Q: The target is EsaM, with this sequence: MDLQWQRQTELWLRLMGASPQPSANSLTLNRGRDRVFLEQDQGRARLTLARSLPVPQRQPTLLRLLQLLQPEAGGGIPLRTWLAGDALWISAAAPPDSGAEQWTELARRQRRLLDRVMENPNENGQ

The starting minibinder has this sequence: MKKYNVILQLIKENPRSFHDIKIIEIKDAKDKEEAIEEGRKVAREEIKKYNYFNATLLLKDENGKILRIETIKKQ

The two are predicted to dock like this:
């Protein structure tokens, strides 16, 4: 583990409002029904959100999320989403040369996107 | 005949792991029911061959519209 990764993960934990914990290549934060993962993946950070969903909501939520991700912009951050276990998962690699502030924003964007999809089941984001 | 894409999200036993993706281009199908049945066959083969936990099958038309989502469980 390099010192830059250690410094950025320590800052990320503070920005996320989490208790200090030892820096590692993979960190997990629990937030109610949500689990947030920060992992080092081939020199880049990867931010993953897993939200536990009741069975009837799983496939409809995945469908709505995939519909919002269909027109992936060329300059945007690609998101992957899938169902596993009792949860819907969203994951993305952070941009190269990014740090804790960008990682925090990405994690918050993932949560906001999922919240938006679940709050508007009859309409896509409106 | 119609064209479809079937995307398989092949789920590993550990739900924290990334899933694997297999894409099946179906060039000549009578309808979406024939396309999804071909996708089911491939999903069952992949799950058995590589011992995945299950798969999520996404059926898309040629414009990328998702027509069906289906879970394929290990038999």
């Amino acid at each position: 583990m390099d010192l830059q990764w250690q410094r950025q993960t320590e800052l990320w934990l503070r920005l996320m409002g989490a208790s200090p914990q030892p820096s590692a290549n993979s960190l997990t934060l629990n937030r109610g029904r949500d689990r947030v993962f920060l992992e080092q993946d081939q020199g880049r950070a990867r931010l993953t959100l897993a939200r536990s969903l009741p069975v009837p909501q799983r496939q409809p939520t995945l469908l709505r999320l995939l519909q919002l991700l269909q027109p992936e912009a060329g300059g945007g951050i690609p998101l992957r989403t899938w169902l596993a276990g009792d949860a819907l998962w969203i994951s993305a690699a952070a941009p190269p040369d990014s740090g804790a502030e960008q990682w925090t924003e990405l994690a918050r964007r993932q949560r906001r996107l999922l919240d938006r999809v679940m709050e508007n089941p009859n309409e896509n984001g409106q | 005949m119609k064209k479809y894409n079937v995307i398989l999200q092949l789920i590993k036993e550990n739900p924290r792991s990334f899933h694997d993706i297999k894409i099946i281009e179906i060039k000549d199908a009578k309808d979406k029911e024939e396309a999804i049945e071909e996708g089911r066959k491939v999903a069952r083969e992949e799950i058995k061959k590589y011992n995945y936990f299950n798969a999520t099958l996404l059926l898309k038309d040629e414009n990328g519209k998702i027509l069906r989502i289906e879970t394929i469980k290990k038999q």

A: Every structure and binding effect here is a computational prediction rather than a measurement.

Q: Binder loop residue His19 rests against target Arg80 and Trp82. Does changing histidine 19 to aspartate leave the target bound more firmly?

A: No, less firmly in the prediction, and no reliable pose emerges. Aspartate might seem to suit an arginine, but a small charged group is probably a poor partner for the tryptophan ring.

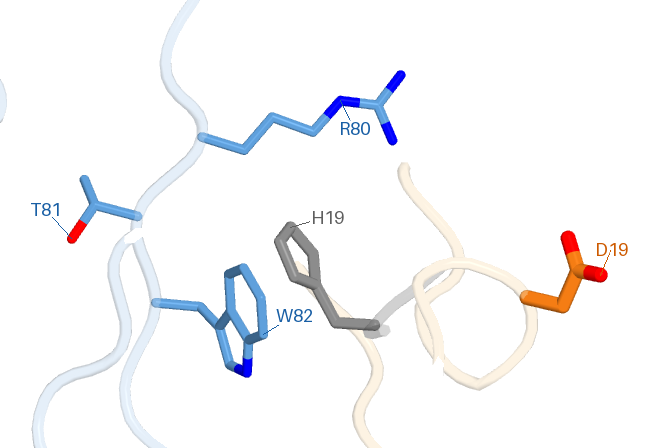
Histidine 19 to aspartate is overlaid on the earlier pose, with the old side chain gray, the new one orange, and target Arg80, Thr81 and Trp82 blue. Dashes in these pictures mark polar contacts in a single prediction; the text counts only contacts that most of the models share.

Q: In the same binder loop, Pro15 touches target Ala84 and Trp89. Should proline 15 to glycine be avoided?

A: Not necessarily; predicted binding is about the same, though the replacement is not kept. Gly15 makes a backbone hydrogen bond to target Trp82, which may offset losing the proline ring's contacts.

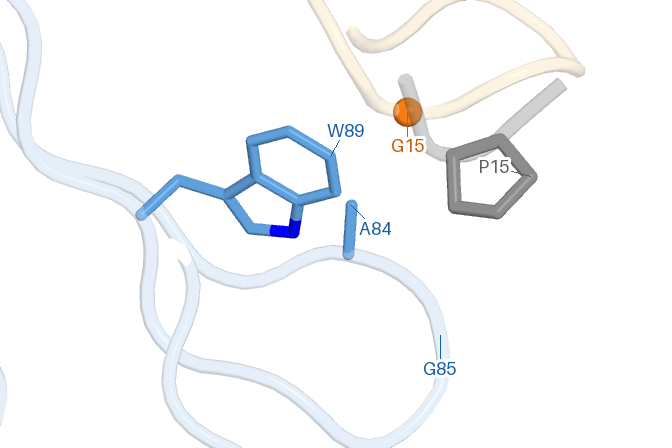
Proline 15 to glycine is shown with target Ala84, Gly85 and Trp89.

Q: Ile69, on the binder's fourth strand, meets Gln59 and Leu63 on a target helix. What does isoleucine 69 to alanine do to affinity?

A: It lowers predicted affinity and leaves the binding arrangement uncertain. Alanine's lone methyl group is probably too short to cover this helical patch.

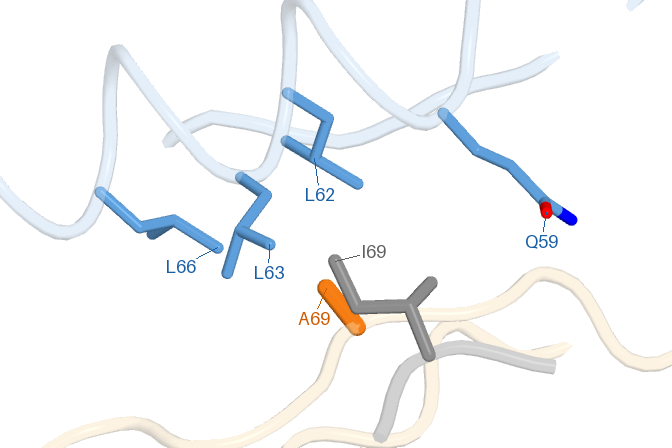
Isoleucine 69 to alanine appears beside target Gln59, Leu62, Leu63 and Leu66.

Q: Binder loop residue Arg16 lies against target Phe37 and Trp89. How does arginine 16 to isoleucine alter the interaction?

A: The modelled interaction is diminished, with no dependable pose. Arginine's long chain and flat tip can lie along aromatic rings, a fit that the shorter, branched isoleucine may be unable to copy.

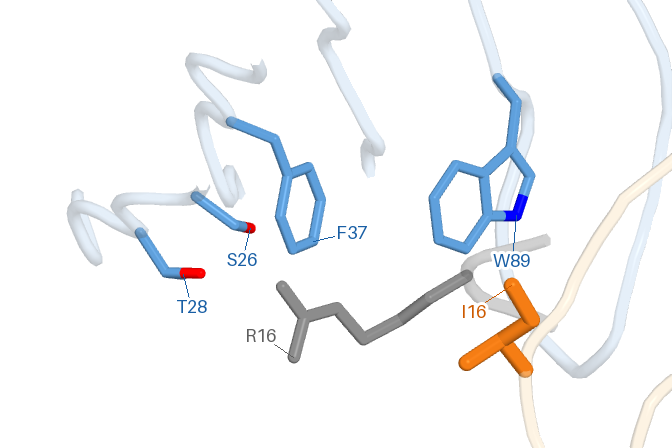
Arginine 16 to isoleucine is overlaid on the earlier pose, with target Ser26, Thr28, Phe37 and Trp89.

Q: In the binder's loops, Phe18 contacts target Arg46, and Ile66 contacts target Leu63 and Leu66. Does pairing phenylalanine 18 to glutamate with isoleucine 66 to glutamine give a firmer hold?

A: No, a weaker hold is predicted, and the binder cannot be placed with confidence. Both replacements make hydrophobic contact residues polar, so either or both could be responsible.

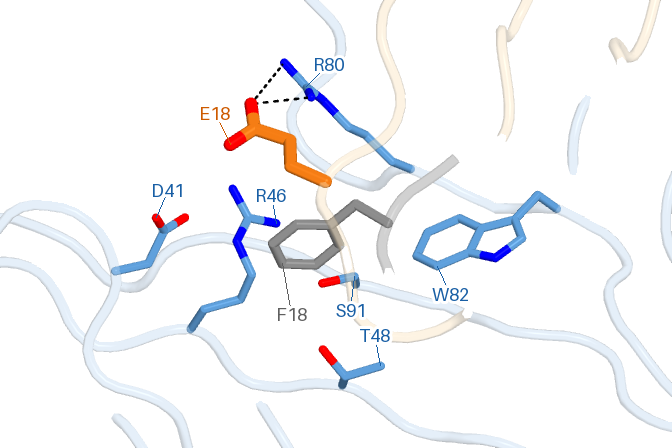
Phenylalanine 18 to glutamate is shown among target Asp41, Arg46, Thr48, Arg80, Trp82 and Ser91.

Q: Returning to binder Ile69, against target Gln59 and Leu63, should isoleucine 69 to threonine be avoided?

A: Yes, computed binding drops, and the pose is unresolved. Threonine keeps the branching but is smaller and more polar. Together with alanine, it suggests a need for hydrophobic bulk here. The starting sequence remains the working design.

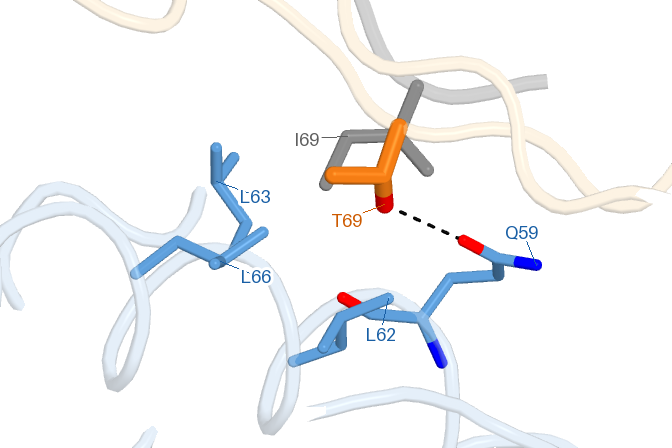
Isoleucine 69 to threonine appears with target Gln59, Leu62, Leu63 and Leu66.

Q: Binder His19 touches target Arg80 and Trp82, while Asn54, on the binder's third strand, has no steady partner. What do histidine 19 to tyrosine and asparagine 54 to glutamate together do to affinity?

A: They raise predicted affinity, and both enter the working design. Tyr19 keeps histidine's partners, Glu54 hydrogen bonds to the backbone of target Gly85, and binder Phe18 now reaches target Arg80. The larger ring or the added bond could help, but this round cannot separate them.

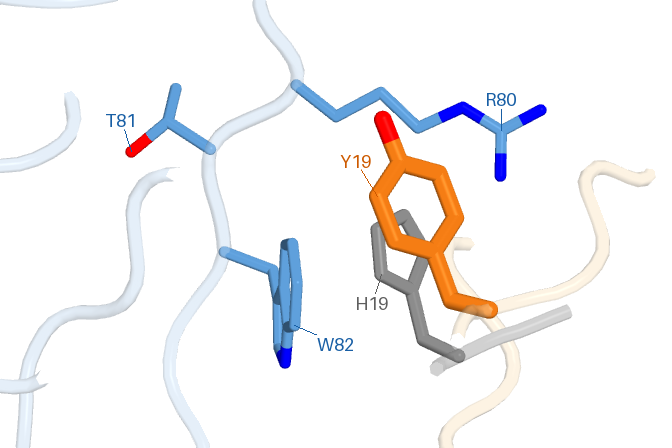
Histidine 19 to tyrosine is shown beside target Arg80, Thr81 and Trp82.

Q: Gln9, on the binder's first strand, hydrogen bonds to the backbone of target Thr81 and leans on Trp82 beside it. How does glutamine 9 to lysine alter the interaction?

A: It is predicted to weaken. Lys9 keeps the bond but loses the tryptophan contact, and the binder shifts. Binder Pro15 leaves target Trp89, while binder Arg16 loses target Phe37 and a salt bridge to target Glu39. A longer, charged side chain here seems to disturb how the loop sits.

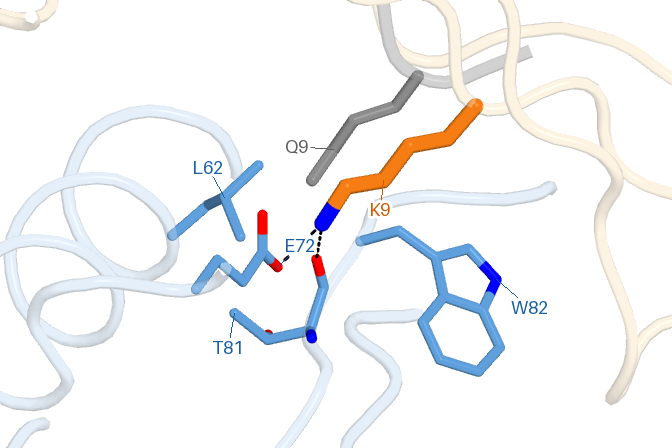
Glutamine 9 to lysine appears with target Leu62, Glu72, Thr81 and Trp82.

Q: Binder Tyr19 lies against target Arg80 and Trp82. Is the target held more firmly after changing tyrosine 19 to threonine?

A: No, the modelled hold is looser. Of those partners Thr19 keeps only Trp82, and binder Thr71 loses its hydrogen bond to target Gln59. Threonine probably gives up contact surface without supplying anything in return.

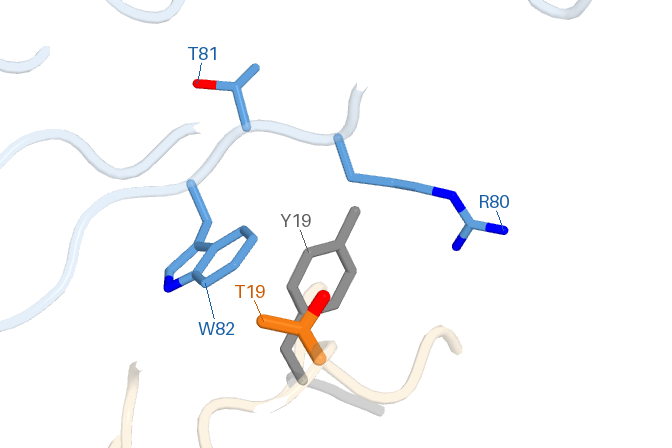
Tyrosine 19 to threonine is shown with target Arg80, Thr81 and Trp82.

Q: Binder Phe18 currently touches target Arg46 and Arg80. Should phenylalanine 18 to proline be avoided?

A: No, it greatly boosts predicted binding and joins the working design. Pro18 keeps both arginine contacts and adds target Trp82, while binder Tyr19 gains a backbone hydrogen bond to target Arg80. Proline restricts the backbone, which may hold the loop in a shape that suits this target strand.

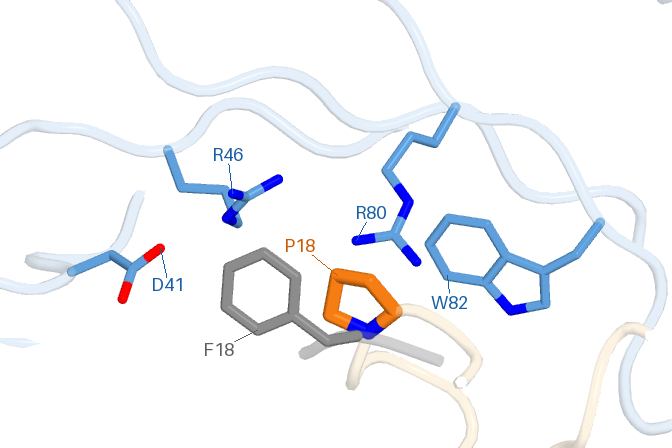
Phenylalanine 18 to proline appears among target Asp41, Arg46, Arg80 and Trp82.

Q: Binder Gln9 hydrogen bonds to the target's Thr81 backbone, and Thr71, on the binder's fourth strand, to target Gln59. What do glutamine 9 to asparagine and threonine 71 to asparagine do to affinity?

A: Together they lower computed affinity sharply, leaving no trustworthy pose. Asparagine may be too short at position 9 or badly shaped at 71, but their separate effects are unknown.

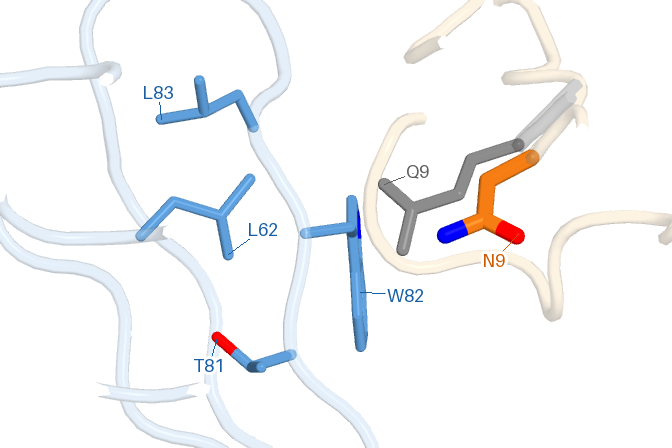
Glutamine 9 to asparagine is shown with target Leu62, Thr81, Trp82 and Leu83.

Q: Binder Glu54 now only grazes target Leu83, Ala84 and Gly85. How does glutamate 54 to leucine alter the interaction?

A: The predicted interaction is greatly diminished. Leu54 just brushes target Leu83, and binder Pro18 loses target Trp82. A polar or charged group may matter here, but such light contacts do not explain so large an effect.

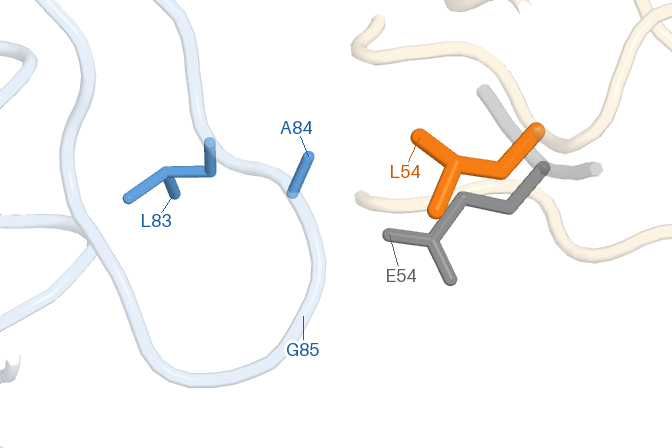
Glutamate 54 to leucine appears beside target Leu83, Ala84 and Gly85.

Q: In the working design, Arg16 contacts target Phe37, Glu39 and Trp89, forming a salt bridge with the glutamate. Does arginine 16 to isoleucine give firmer binding in this setting?

A: No, binding is expected to be far weaker. Ile16 touches target Asp41 instead, and binder Pro15 loses both target Trp89 and its backbone hydrogen bond to target Trp82. Isoleucine fares worse in both settings, suggesting that this site needs arginine's reach and perhaps its charge.

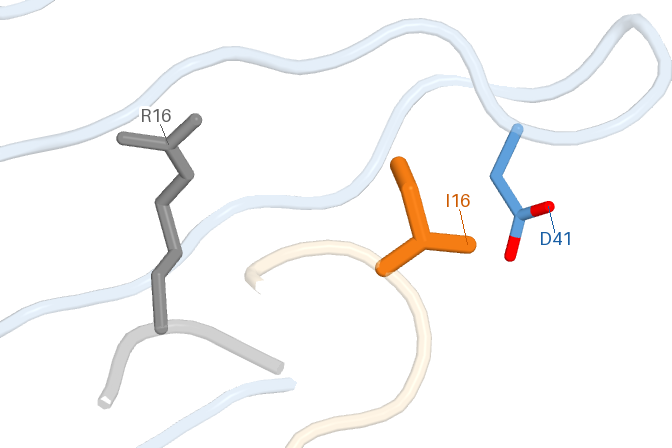
Arginine 16 to isoleucine is shown near target Asp41, with the earlier binder overlaid on the new pose.

Q: Binder Tyr19 rests on target Arg80 and Trp82, with a backbone hydrogen bond to that arginine. Should tyrosine 19 to proline be avoided?

A: No, it boosts modelled binding and is carried forward. Pro19 keeps the bond and the tryptophan contact, though it no longer nestles against the arginine. The contacts alone do not explain the gain. Unlike threonine, a proline next to binder Pro18 may stiffen the loop enough to outweigh the lost surface.

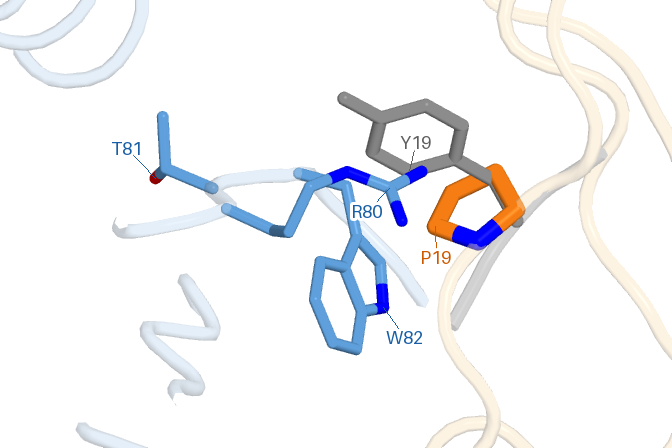
Tyrosine 19 to proline appears with target Arg80, Thr81 and Trp82.

Q: Binder Gln9 bonds to the target's Thr81 backbone and touches its Trp82. What does glutamine 9 to arginine do to affinity?

A: It lowers predicted affinity. Like lysine, Arg9 keeps the bond but loses the tryptophan. Binder Ile11 gains target Ala84, and binder Glu54 bonds to the target's Gly85 backbone. However, binder Ile66 loses target Leu66, and binder Ile69 trades target Leu63 for Leu62. A long, positive side chain again appears to unsettle the wider fit.

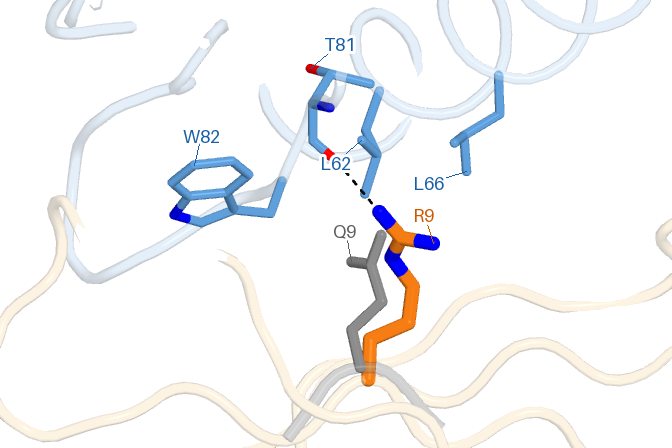
Glutamine 9 to arginine is shown with target Leu62, Leu66, Thr81 and Trp82.

Q: Binder Arg16 meets target Phe37 and Trp89 and pairs with target Glu39, while binder Pro19 bonds to target Arg80 and touches target Trp82. How do arginine 16 to proline and proline 19 to alanine alter the interaction?

A: The computed interaction is diminished. Pro16 touches target Phe37 and Glu39 without the salt bridge or Trp89, and Ala19 keeps only target Trp82. Binder Pro15 also loses its backbone bond to that tryptophan, although binder Ile11 and Pro18 gain target Ala84 and Arg46, respectively. Lost charge pairing, a looser loop, or both could be responsible.

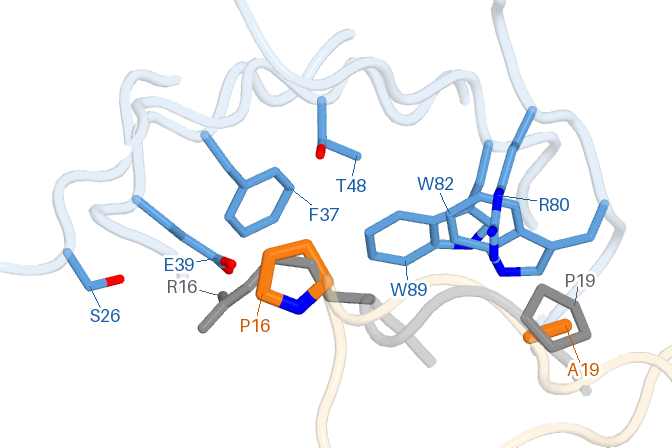
Arginine 16 to proline and proline 19 to alanine appear with target Ser26, Phe37, Glu39, Thr48, Arg80, Trp82 and Trp89.

Q: Which design ranks highest overall?

A: The one carrying Pro18, Pro19 and Glu54 is predicted to bind far better than the start, with a confidently modelled interface. Its sequence is: MKKYNVILQLIKENPRSPPDIKIIEIKDAKDKEEAIEEGRKVAREEIKKYNYFEATLLLKDENGKILRIETIKKQ

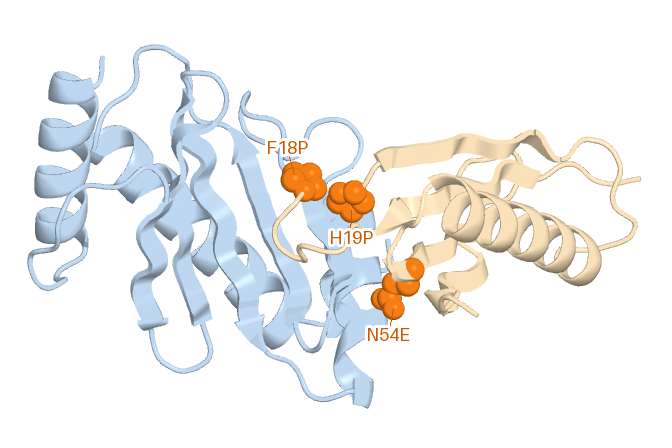
The whole complex shows the target in pale blue and the binder in pale orange, with side chains that differ from the start as orange spheres.

Q: What does this target want from a binder?

A: The predictions favor an interface centered on target Trp82, which binder Gln9, Ile11, Pro15, Pro18 and Pro19 all contact. Neutral glutamine suits position 9, where it also bonds to the target backbone. Prolines suit 18 and 19, probably by shaping the loop, while 15 tolerates glycine in the starting design. Arginine at 16 spans target Phe37 and Trp89 and pairs with target Glu39.

They also favor hydrophobic bulk against the target helix bearing Leu63 and Leu66, supplied by binder Leu58, Ile66 and Ile69, with the clearest evidence at 69. Glutamate is strongly preferred to leucine at binder position 54, for unclear reasons.

The binder replacements predicted to be worth avoiding are lysine or arginine at 9, isoleucine at 16, aspartate or threonine at 19, leucine at 54, and alanine or threonine at 69.